# Two helices against a helix-hairpin-helix domain: a design run, mutation by mutation

The target is a DNA polymerase helix-hairpin-helix motif domain-containing protein from Mycoplasma sp.; motifs of this family commonly bind DNA. The binder is a 63-residue minibinder whose two helices lie against it.

Target sequence: MSRGFKFRNIDIYRSLEKTFILHEDNESLIIPLMAIDGLGEQVAKNIVVEREKGSFISEKDFIDRTKINKTQLGKLKALDILNFN

Starting binder sequence: SLRELFRRRARELVRENRAVLEATIERRARERGEKDPRRRLEELERIAREVAAQVFERSAAAQ

In silico complex, binder last:
Amino acid sequence: MSRGFKFRNIDIYRSLEKTFILHEDNESLIIPLMAIDGLGEQVAKNIVVEREKGSFISEKDFIDRTKINKTQLGKLKALDILNFN
Amino acid sequence: SLRELFRRRARELVRENRAVLEATIERRARERGEKDPRRRLEELERIAREVAAQVFERSAAAQ
């Protein structure tokens, strides 16, 4: 029997700005966006607000809507959490 | 060291989420019949270790 929670990577479409979320499996925690060092509260808020208006369709679209800078974007890419159609 | 910094920041994040995390831990422990109060603290520390490893260390490698 597992004693601890499992962890799901930061999810651009599900993670909150600052707060962990319990996944539907009741076994996994979804890590918040601001766990990414240097992301900033405003960029995290932009991600959460903008994803509700529609999916991010490209890297340019993501940058334009979130105002993320190159260093921050590199961190998201390193975590393998960006996926564009 | 960077690893010590990452662990410290992860504990800070856990502390900021303490109410939500403790409520979640307590609910799960109640469902399982667990009554050991040390379990809660152990789970919070484990969460901090995992955040430091899975997020801070991985994102720093992108530099």

Every structure here is modelled and every outcome is a computed change in binding, not one observed at the bench.

## The site and the starting interface

The site is mostly loop, with a greasy centre. Target residues Phe5, Phe7, Phe20, Leu22 and Leu29 form a hydrophobic patch, and Ile31, Pro32, Ala35 and Ile36 extend it. Charges sit around it: Arg3, Lys18 and Lys75 are positive, Glu27 and Asp37 negative.

In the starting model, binder helix 1 lays Leu13, Leu21, Thr24 and Ile25 over the patch. Arg9 forms a salt bridge with target Asp37, and Arg28 and Arg32 each form one with target Glu27. Asn17 hydrogen-bonds to the backbone of target Lys18 and Phe20. Helix 2 adds Ile47, Val51, Val55 and Phe56, with Ser59 near its end.

Each trial below is compared with the running best, which at first is this starting design.

## Trial 1: p.Thr24Phe, p.Ile47Glu and p.Ser59Ala

Together, these three mutations are predicted to bind better, and the triple mutant becomes the running best. On helix 1, Thr24 touches target Phe5 and Leu22; Phe24 keeps both and adds Glu27 and Leu29. On helix 2, Ile47 sits against target Phe7, Phe20 and Leu29, whereas Glu47 moves to Arg3, Gly4, Phe5 and Phe7 and hydrogen-bonds to the backbone of Gly4 and Phe5. Residue 59 keeps Lys75 and gains Ile36.

The binder also shifts on the target, and Arg28 and Arg39 lose backbone hydrogen bonds. A likely contribution is the larger aromatic surface at 24, but the trial does not separate the three changes.

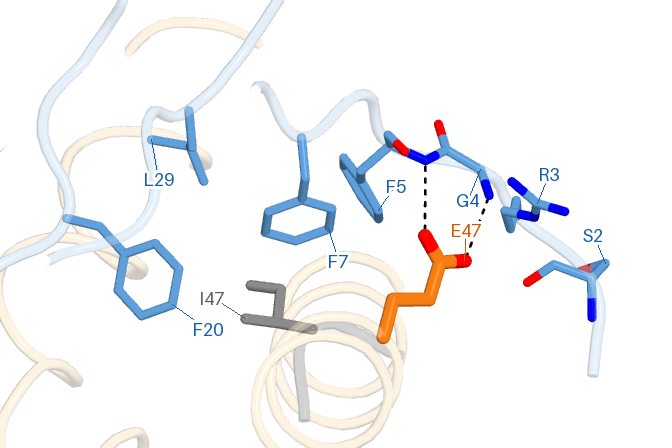
Close-up of p.Ile47Glu, with the old side chain gray, the new one orange and the target's residues blue, including Arg3, Gly4, Phe5 and Phe7. Here and below, any dashes link polar atoms that lie close in one sampled model; a bond that most other predictions lack is treated as absent in the text.

## Trial 2: p.Leu21Lys and p.Glu47Gln

Computed binding goes down sharply with this pair, so the running best stays. Leu21, on helix 1, only grazes target Leu29, while Glu47 holds the Arg3 to Phe7 stretch through packing and backbone hydrogen bonds. The model gives no trustworthy placement for the double mutant, so its new contacts cannot be read. Both mutations change charge, and Lys21 would bring a positive charge towards a greasy surface, which may be part of the problem. Which of the two matters more is unknown.

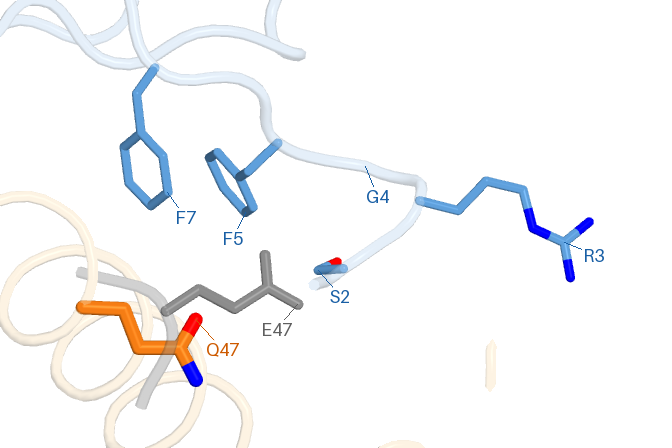
Close-up of p.Glu47Gln near target residues Arg3, Gly4, Phe5 and Phe7.

## Trial 3: p.Arg28His and p.Leu44Phe

This variant is expected to be a far weaker binder and is set aside. Before the change, Arg28 on helix 1 and Leu44 on helix 2 both pack against target Phe5, and Leu44 also reaches Leu29. Afterwards the binder has no reliable modelled position. Histidine is shorter than arginine and phenylalanine bulkier than leucine, so the fit around Phe5 may suffer from either side, though the trial cannot say which.

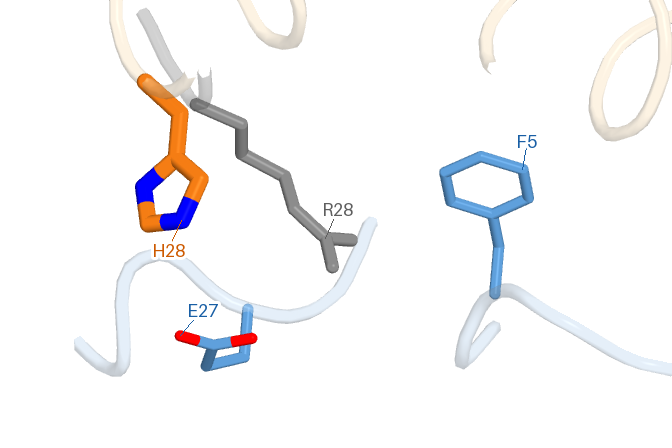
Close-up of p.Arg28His, laid onto the earlier design's pose, with target residues Phe5 and Glu27.

## Trial 4: p.Phe24Glu and p.Glu47Phe

The swap is predicted to destabilize the complex badly, and the running best is unchanged. It removes the aromatic ring that covers target Phe5, Leu22, Glu27 and Leu29, and puts an acid there instead. At the same time it replaces the acid that hydrogen-bonds to the backbone of Gly4 and Phe5 with a ring. No dependable pose results. A negative charge at 24 would face greasy residues and target Glu27, which is a plausible reason for the loss, but position 47 changes too.

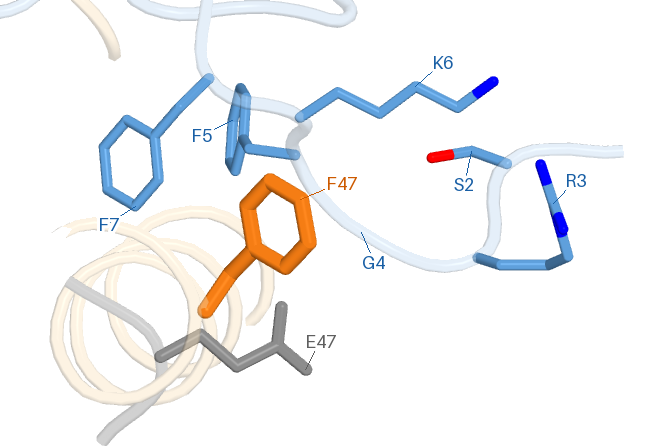
Close-up of p.Glu47Phe near target residues Arg3, Gly4, Phe5, Lys6 and Phe7.

## Trial 5: p.Val55Gln

This single mutation is predicted to bind better, and it is carried forward. Residue 55 lies on the second half of helix 2, where Val55 packs on target Ala35. Gln55 keeps that contact and adds Ile10. Elsewhere, Phe24 gains a contact with target Asn26, binder Glu31 hydrogen-bonds to the same residue, and Ala59 trades Lys75 for Asp37. The longer side chain probably helps by reaching further across the surface.

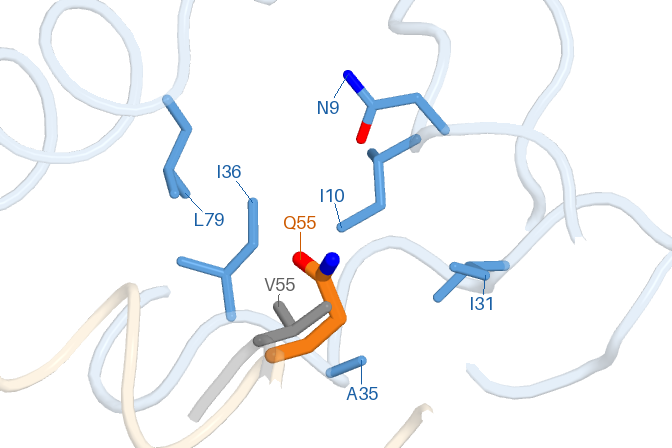
Close-up of p.Val55Gln near target residues Ile10, Ile31, Ala35 and Ile36.

## Trial 6: p.Gln54Glu

Computed binding hardly moves, and the running best is kept. Gln54, next door on helix 2, has no steady partner on the target. Glu54 forms a salt bridge with target Arg3, and Glu47 and Val51 also touch Arg3 in the new model. Opposite charges attract, yet the gain does not register; perhaps the cost of stripping water from the two charges cancels it.

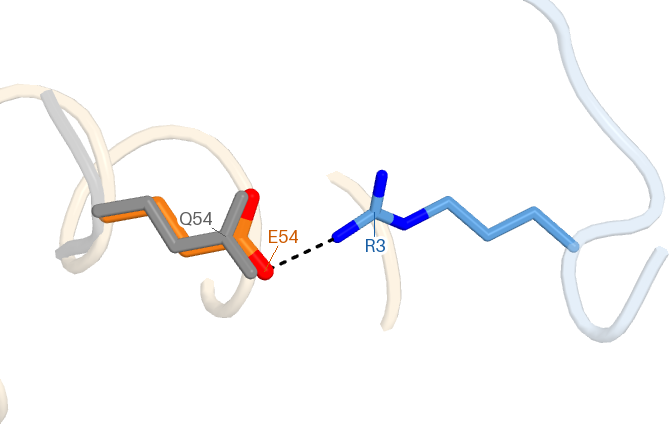
Close-up of p.Gln54Glu beside target residue Arg3.

## Trial 7: p.Phe56Leu

With this mutation the design is expected to be a weaker binder, and it is not kept. Phe56 packs on target Ala35 and Asp37 from helix 2. Leu56 still touches both, and its backbone even hydrogen-bonds with the backbone of Ala35. The list of contacts therefore does not account for the drop. Leucine is smaller and lacks the aromatic ring, so it may simply bury less surface.

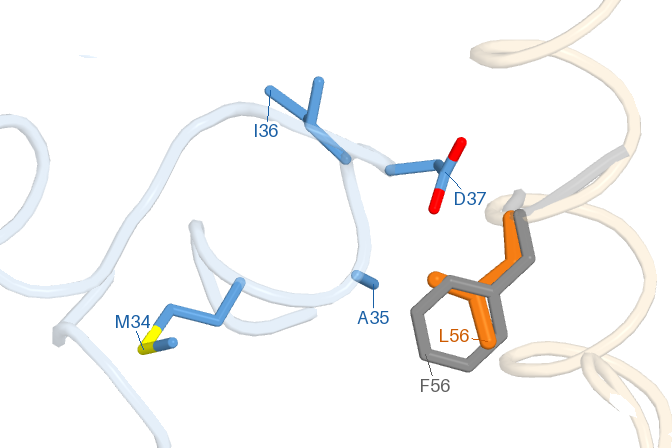
Close-up of p.Phe56Leu near target residues Met34, Ala35, Ile36 and Asp37.

## Trial 8: p.Asn17Gln and p.Phe56Trp

The double mutant is predicted to bind much worse, leaving the running best in place. Asn17, on helix 1, hydrogen-bonds to the backbone of target Lys18 and Phe20 and packs on Thr19 and Phe20. Phe56 covers Ala35 and Asp37. Each replacement keeps the chemical character but is larger, and no believable pose emerges. Crowding is a reasonable guess, at one site or both.

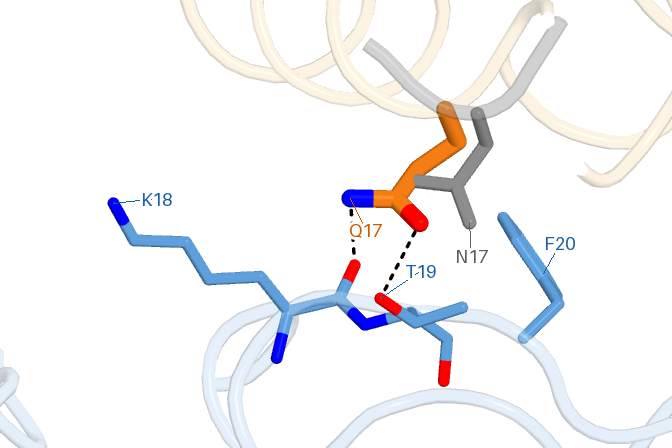
Close-up of p.Asn17Gln near target residues Lys18, Thr19 and Phe20.

## Trial 9: p.Arg28Phe and p.Glu47Lys

Computed binding goes down, though less drastically than in the previous trial, and the pair is dropped. Arg28 loses its packing on target Phe5, and Phe28 merely brushes Arg3. Lys47 still packs on Phe5 and Phe7 but gives up Gly4 and the hydrogen bond to the backbone of Phe5. Ile25 also comes away from Phe5. Reversing the charge at 47 near target Arg3 may hurt, but the change at 28 is tangled up with it.

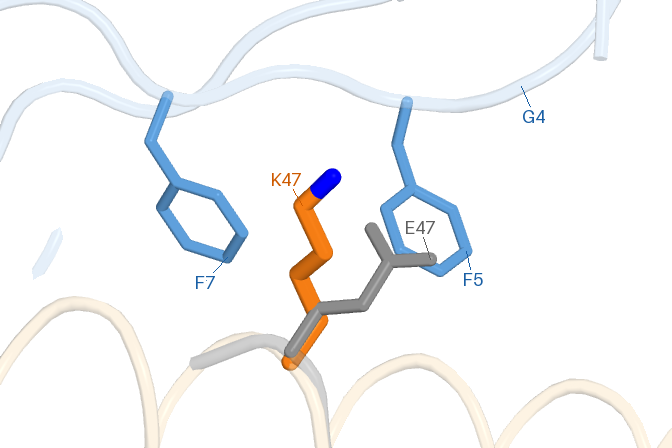
Close-up of p.Glu47Lys near target residues Gly4, Phe5 and Phe7.

## Trial 10: p.Arg32Ala, p.Arg40Ile and p.Phe56Trp

This triple mutant is predicted to be a much poorer binder, and the running best stands. Arg32 forms a salt bridge with target Glu27, Arg40 packs on Phe5, and Phe56 packs on Ala35 and Asp37. In the new model the binder sits differently, and none of the three positions keeps a steady contact with the target. Losing the positive charge opposite Glu27 is one possible cause among three.

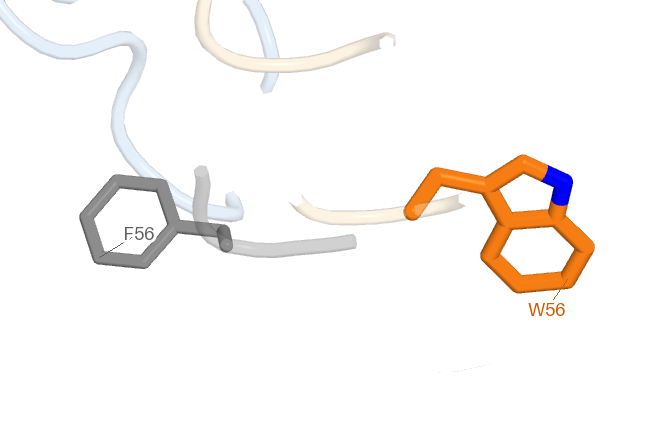
Close-up of p.Phe56Trp, with the old binder laid onto the new pose and no target residue near enough to be drawn.

## Trial 11: p.Leu13Trp

Alone, this mutation is predicted to destabilize the complex severely, so it goes no further. Leu13, on helix 1, packs on target Pro32. Trp13 does more on paper: it contacts Phe20, Pro32 and Ala35 and hydrogen-bonds to the backbone of Lys18. Phe24, meanwhile, loses Asn26. Extra contacts do not translate into a better prediction here, possibly because tryptophan is too bulky for the space leucine fills.

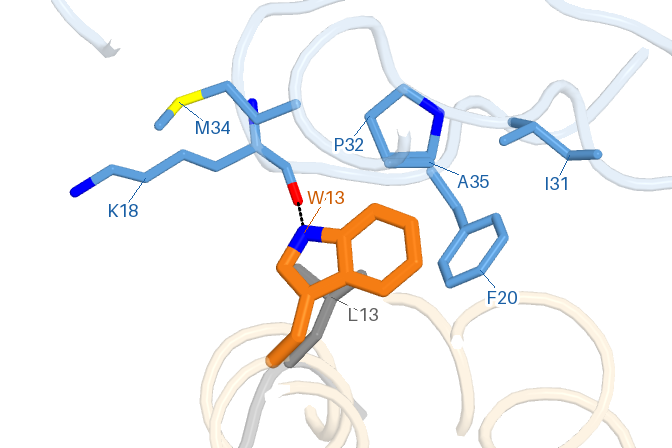
Close-up of p.Leu13Trp near target residues Lys18, Phe20, Pro32 and Ala35.

## Trial 12: p.Arg27Lys, p.Leu44Phe and p.Glu47Lys

The combination is expected to bind far more weakly, and the running best remains. Arg27 hydrogen-bonds to target Asn26 and packs on it and on Leu22. Leu44 touches Phe5 and Leu29, and Glu47 bonds to the backbone of Phe5. The variant has no pose worth interpreting. Lysine at 47 again replaces a negative charge with a positive one, a plausible liability near Arg3, but three simultaneous changes leave the blame unassigned.

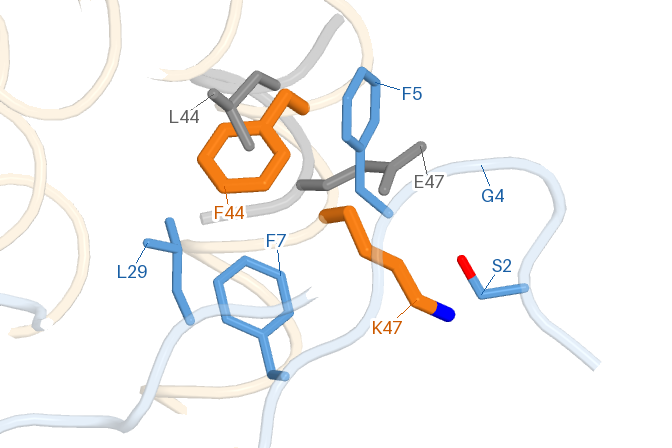
Close-up of p.Leu44Phe and p.Glu47Lys near target residues Gly4, Phe5, Phe7 and Leu29.

## Trial 13: p.Arg27Trp, p.Glu47Leu and p.Phe56Tyr

Predicted binding falls steeply, and nothing is carried forward. The starting contacts at 27 and 47 are those just described, and Phe56 rests on target Ala35 and Asp37. Once more the model cannot place the binder with any assurance. Leu47 has no polar group with which to replace glutamate's hydrogen bond to the Phe5 backbone, which may contribute. The parts played by Trp27 and Tyr56 cannot be separated from it.

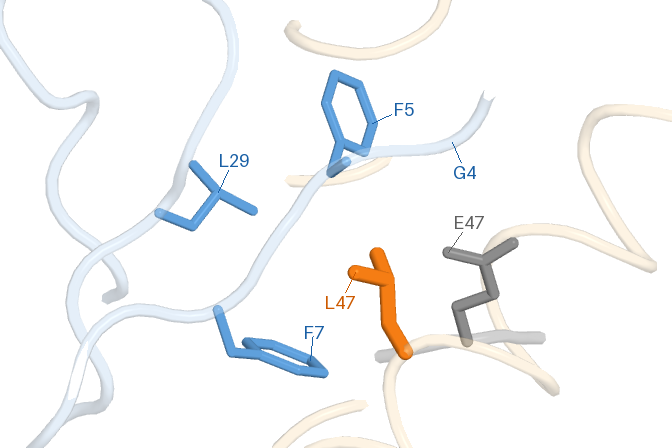
Close-up of p.Glu47Leu near target residues Gly4, Phe5, Phe7 and Leu29.

## Trial 14: p.Ala59Gly and p.Ala62Ser

These two small changes are predicted to weaken binding greatly, so the running best is retained. Ala59, near the end of helix 2, packs on target Ile36 and Asp37; Gly59 only skims Asp37 and Lys75. Residue 62, in the tail, has faint contact with Lys75 and Ala78 both before and after. Glycine has no side chain to pack and tends to loosen helices, so it is the likelier culprit, though not a proven one.

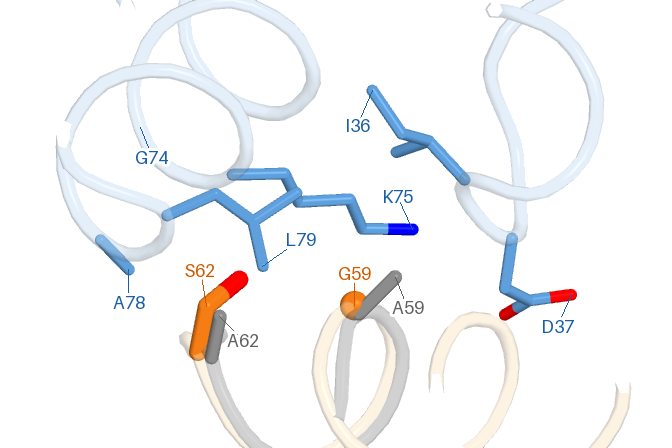
Close-up of p.Ala59Gly and p.Ala62Ser near target residues Ile36, Asp37, Lys75 and Ala78.

## Trial 15: p.Val51Lys, p.Arg58Lys and p.Ala59Ile

The trio is predicted to make a far weaker complex and is rejected. Val51, midway along helix 2, packs on target Phe7 and Ile31, and Lys51 keeps only Phe7. Residue 58 holds Leu79 either way. Ile59 gains Lys75 and Leu79 but loses Asp37. Further off, Phe24 and Glu31 both lose Asn26, and Glu31 ends up near the like-charged Glu27. A charged lysine in place of greasy valine at 51 is a plausible factor, as is the added bulk at 59.

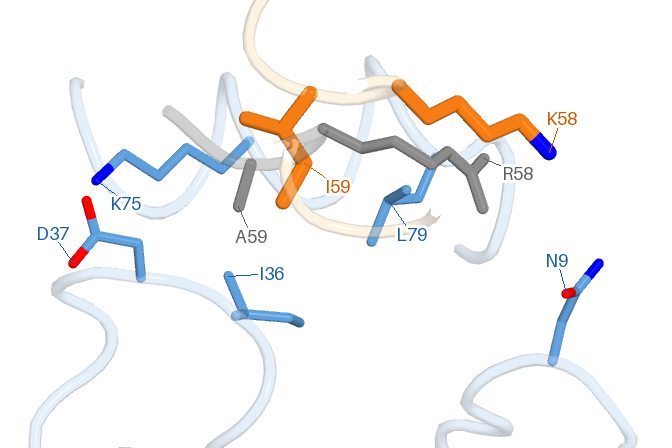
Close-up of p.Ala59Ile and p.Arg58Lys near target residues Ile36, Asp37, Lys75 and Leu79.

## Trial 16: p.Leu21Phe and p.Ala23Glu

This pair is predicted to stabilize the complex, and it becomes the running best. Leu21 barely meets target Leu29, whereas Phe21 packs on both Phe20 and Leu29. Ala23 has no steady contact, and Glu23 lies against Leu22. Leu44 gives up Leu29 in exchange. The larger aromatic side chain at 21 probably covers more of the greasy patch, but the share due to Glu23 is unresolved.

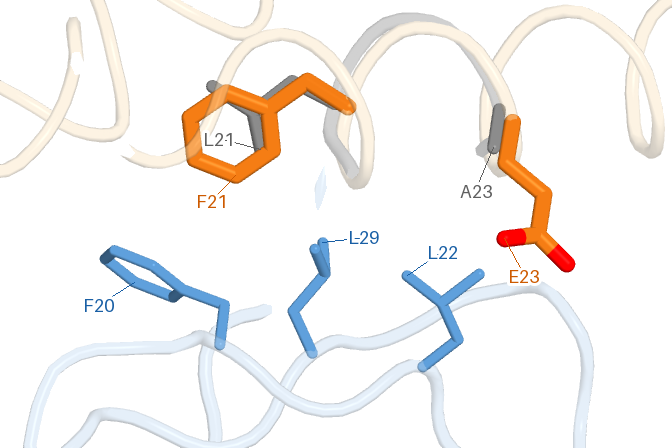
Close-up of p.Leu21Phe and p.Ala23Glu near target residues Phe20, Leu22 and Leu29.

## Trial 17: p.Phe21Leu, p.Glu47Phe and p.Gln55Val

Computed binding drops heavily, and the running best holds. Leu21 returns to grazing target Leu29 and loses Phe20. Val55 keeps Ala35 but not Ile31. Phe47 packs on Phe5, Phe7, Phe20 and Leu29, yet the hydrogen bond from Glu47 to the backbone of Phe5 is gone. Greater greasy contact at 47 evidently does not rescue the set. The loss of aromatic surface at 21 may weigh on the result, but all three changes arrive together.

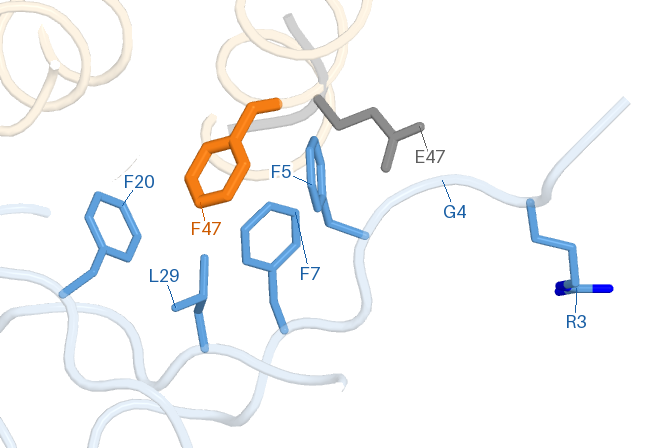
Close-up of p.Glu47Phe near target residues Gly4, Phe5, Phe7, Phe20 and Leu29.

## Trial 18: p.Ala19Lys and p.Glu45Leu

The prediction is essentially flat, and the running best is not replaced. Neither residue 19 on helix 1 nor residue 45 on helix 2 has a steady contact with the target, before or after. Val20 picks up target Phe20, with no visible benefit. Positions facing away from the target would be expected to matter little, although two opposing effects could also cancel.

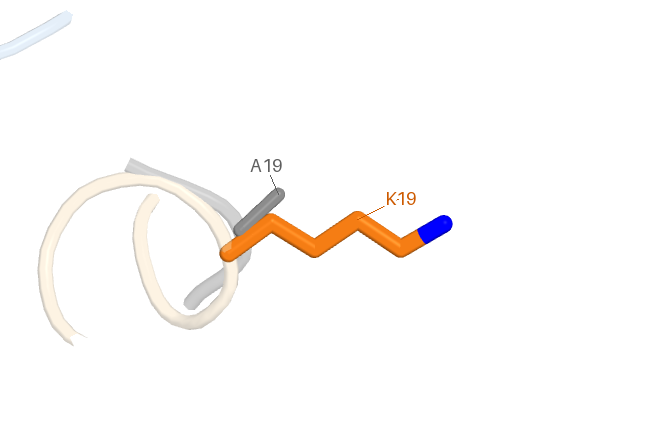
Close-up of p.Ala19Lys, with no target residue near enough to be drawn.

## The final design

The overall best is the design from Trial 16. It differs from the start by p.Leu21Phe, p.Ala23Glu, p.Thr24Phe, p.Ile47Glu, p.Val55Gln and p.Ser59Ala, and is predicted to bind far better than the starting design.

Final binder sequence: SLRELFRRRARELVRENRAVFEEFIERRARERGEKDPRRRLEELEREAREVAAQQFERAAAAQ

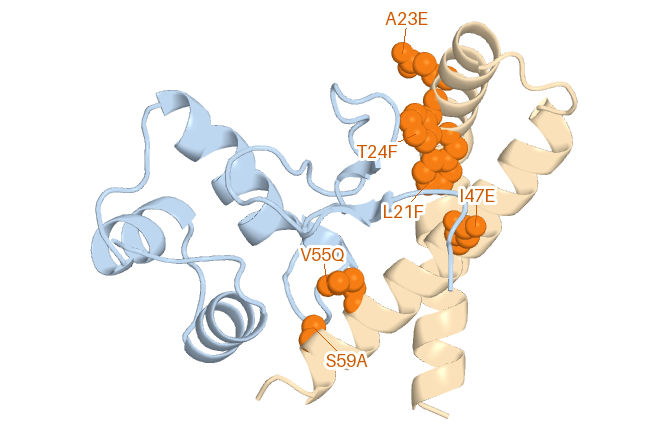
The whole final complex, target pale blue and binder pale orange, with the side chains that differ from the start as orange spheres.

## What this target wants from a binder

The predictions favor aromatic side chains on helix 1 over the target's greasy patch. In the final model, Phe24 spans Phe5, Leu22 and Leu29, and Phe21 covers Phe20 and Leu29. Swaps away from either ring fare badly, though always alongside other mutations. More bulk is not always welcome: at 13 leucine is favored, and tryptophan alone is strongly disfavored despite its added contacts.

Around that patch, polar residues have specific jobs. Asn17 hydrogen-bonds to the backbone of Lys18 and Phe20, and Arg32 pairs with Glu27. Arg9 pairs with Asp37, but no trial tests it. At 47, glutamate bonds to the backbone of Phe5. Every replacement tried there (glutamine, lysine, leucine, phenylalanine) coincides with a loss, always in company, so keeping the acid is prudent rather than proven.

On helix 2, position 55 favors glutamine over valine, and 56 favors phenylalanine over leucine; both comparisons come from single mutations. Position 59 seems to suit alanine, with glycine and isoleucine both appearing in poor combinations. Position 51 is probably best left greasy.

Finally, a new contact is not a guarantee. The salt bridge from Glu54 to Arg3 brings no predicted gain, and changes at 19 and 45, away from the target, bring none either. The predictions favor a snug aromatic centre, polar groups that meet the loop backbone, and restraint with bulk and charge elsewhere.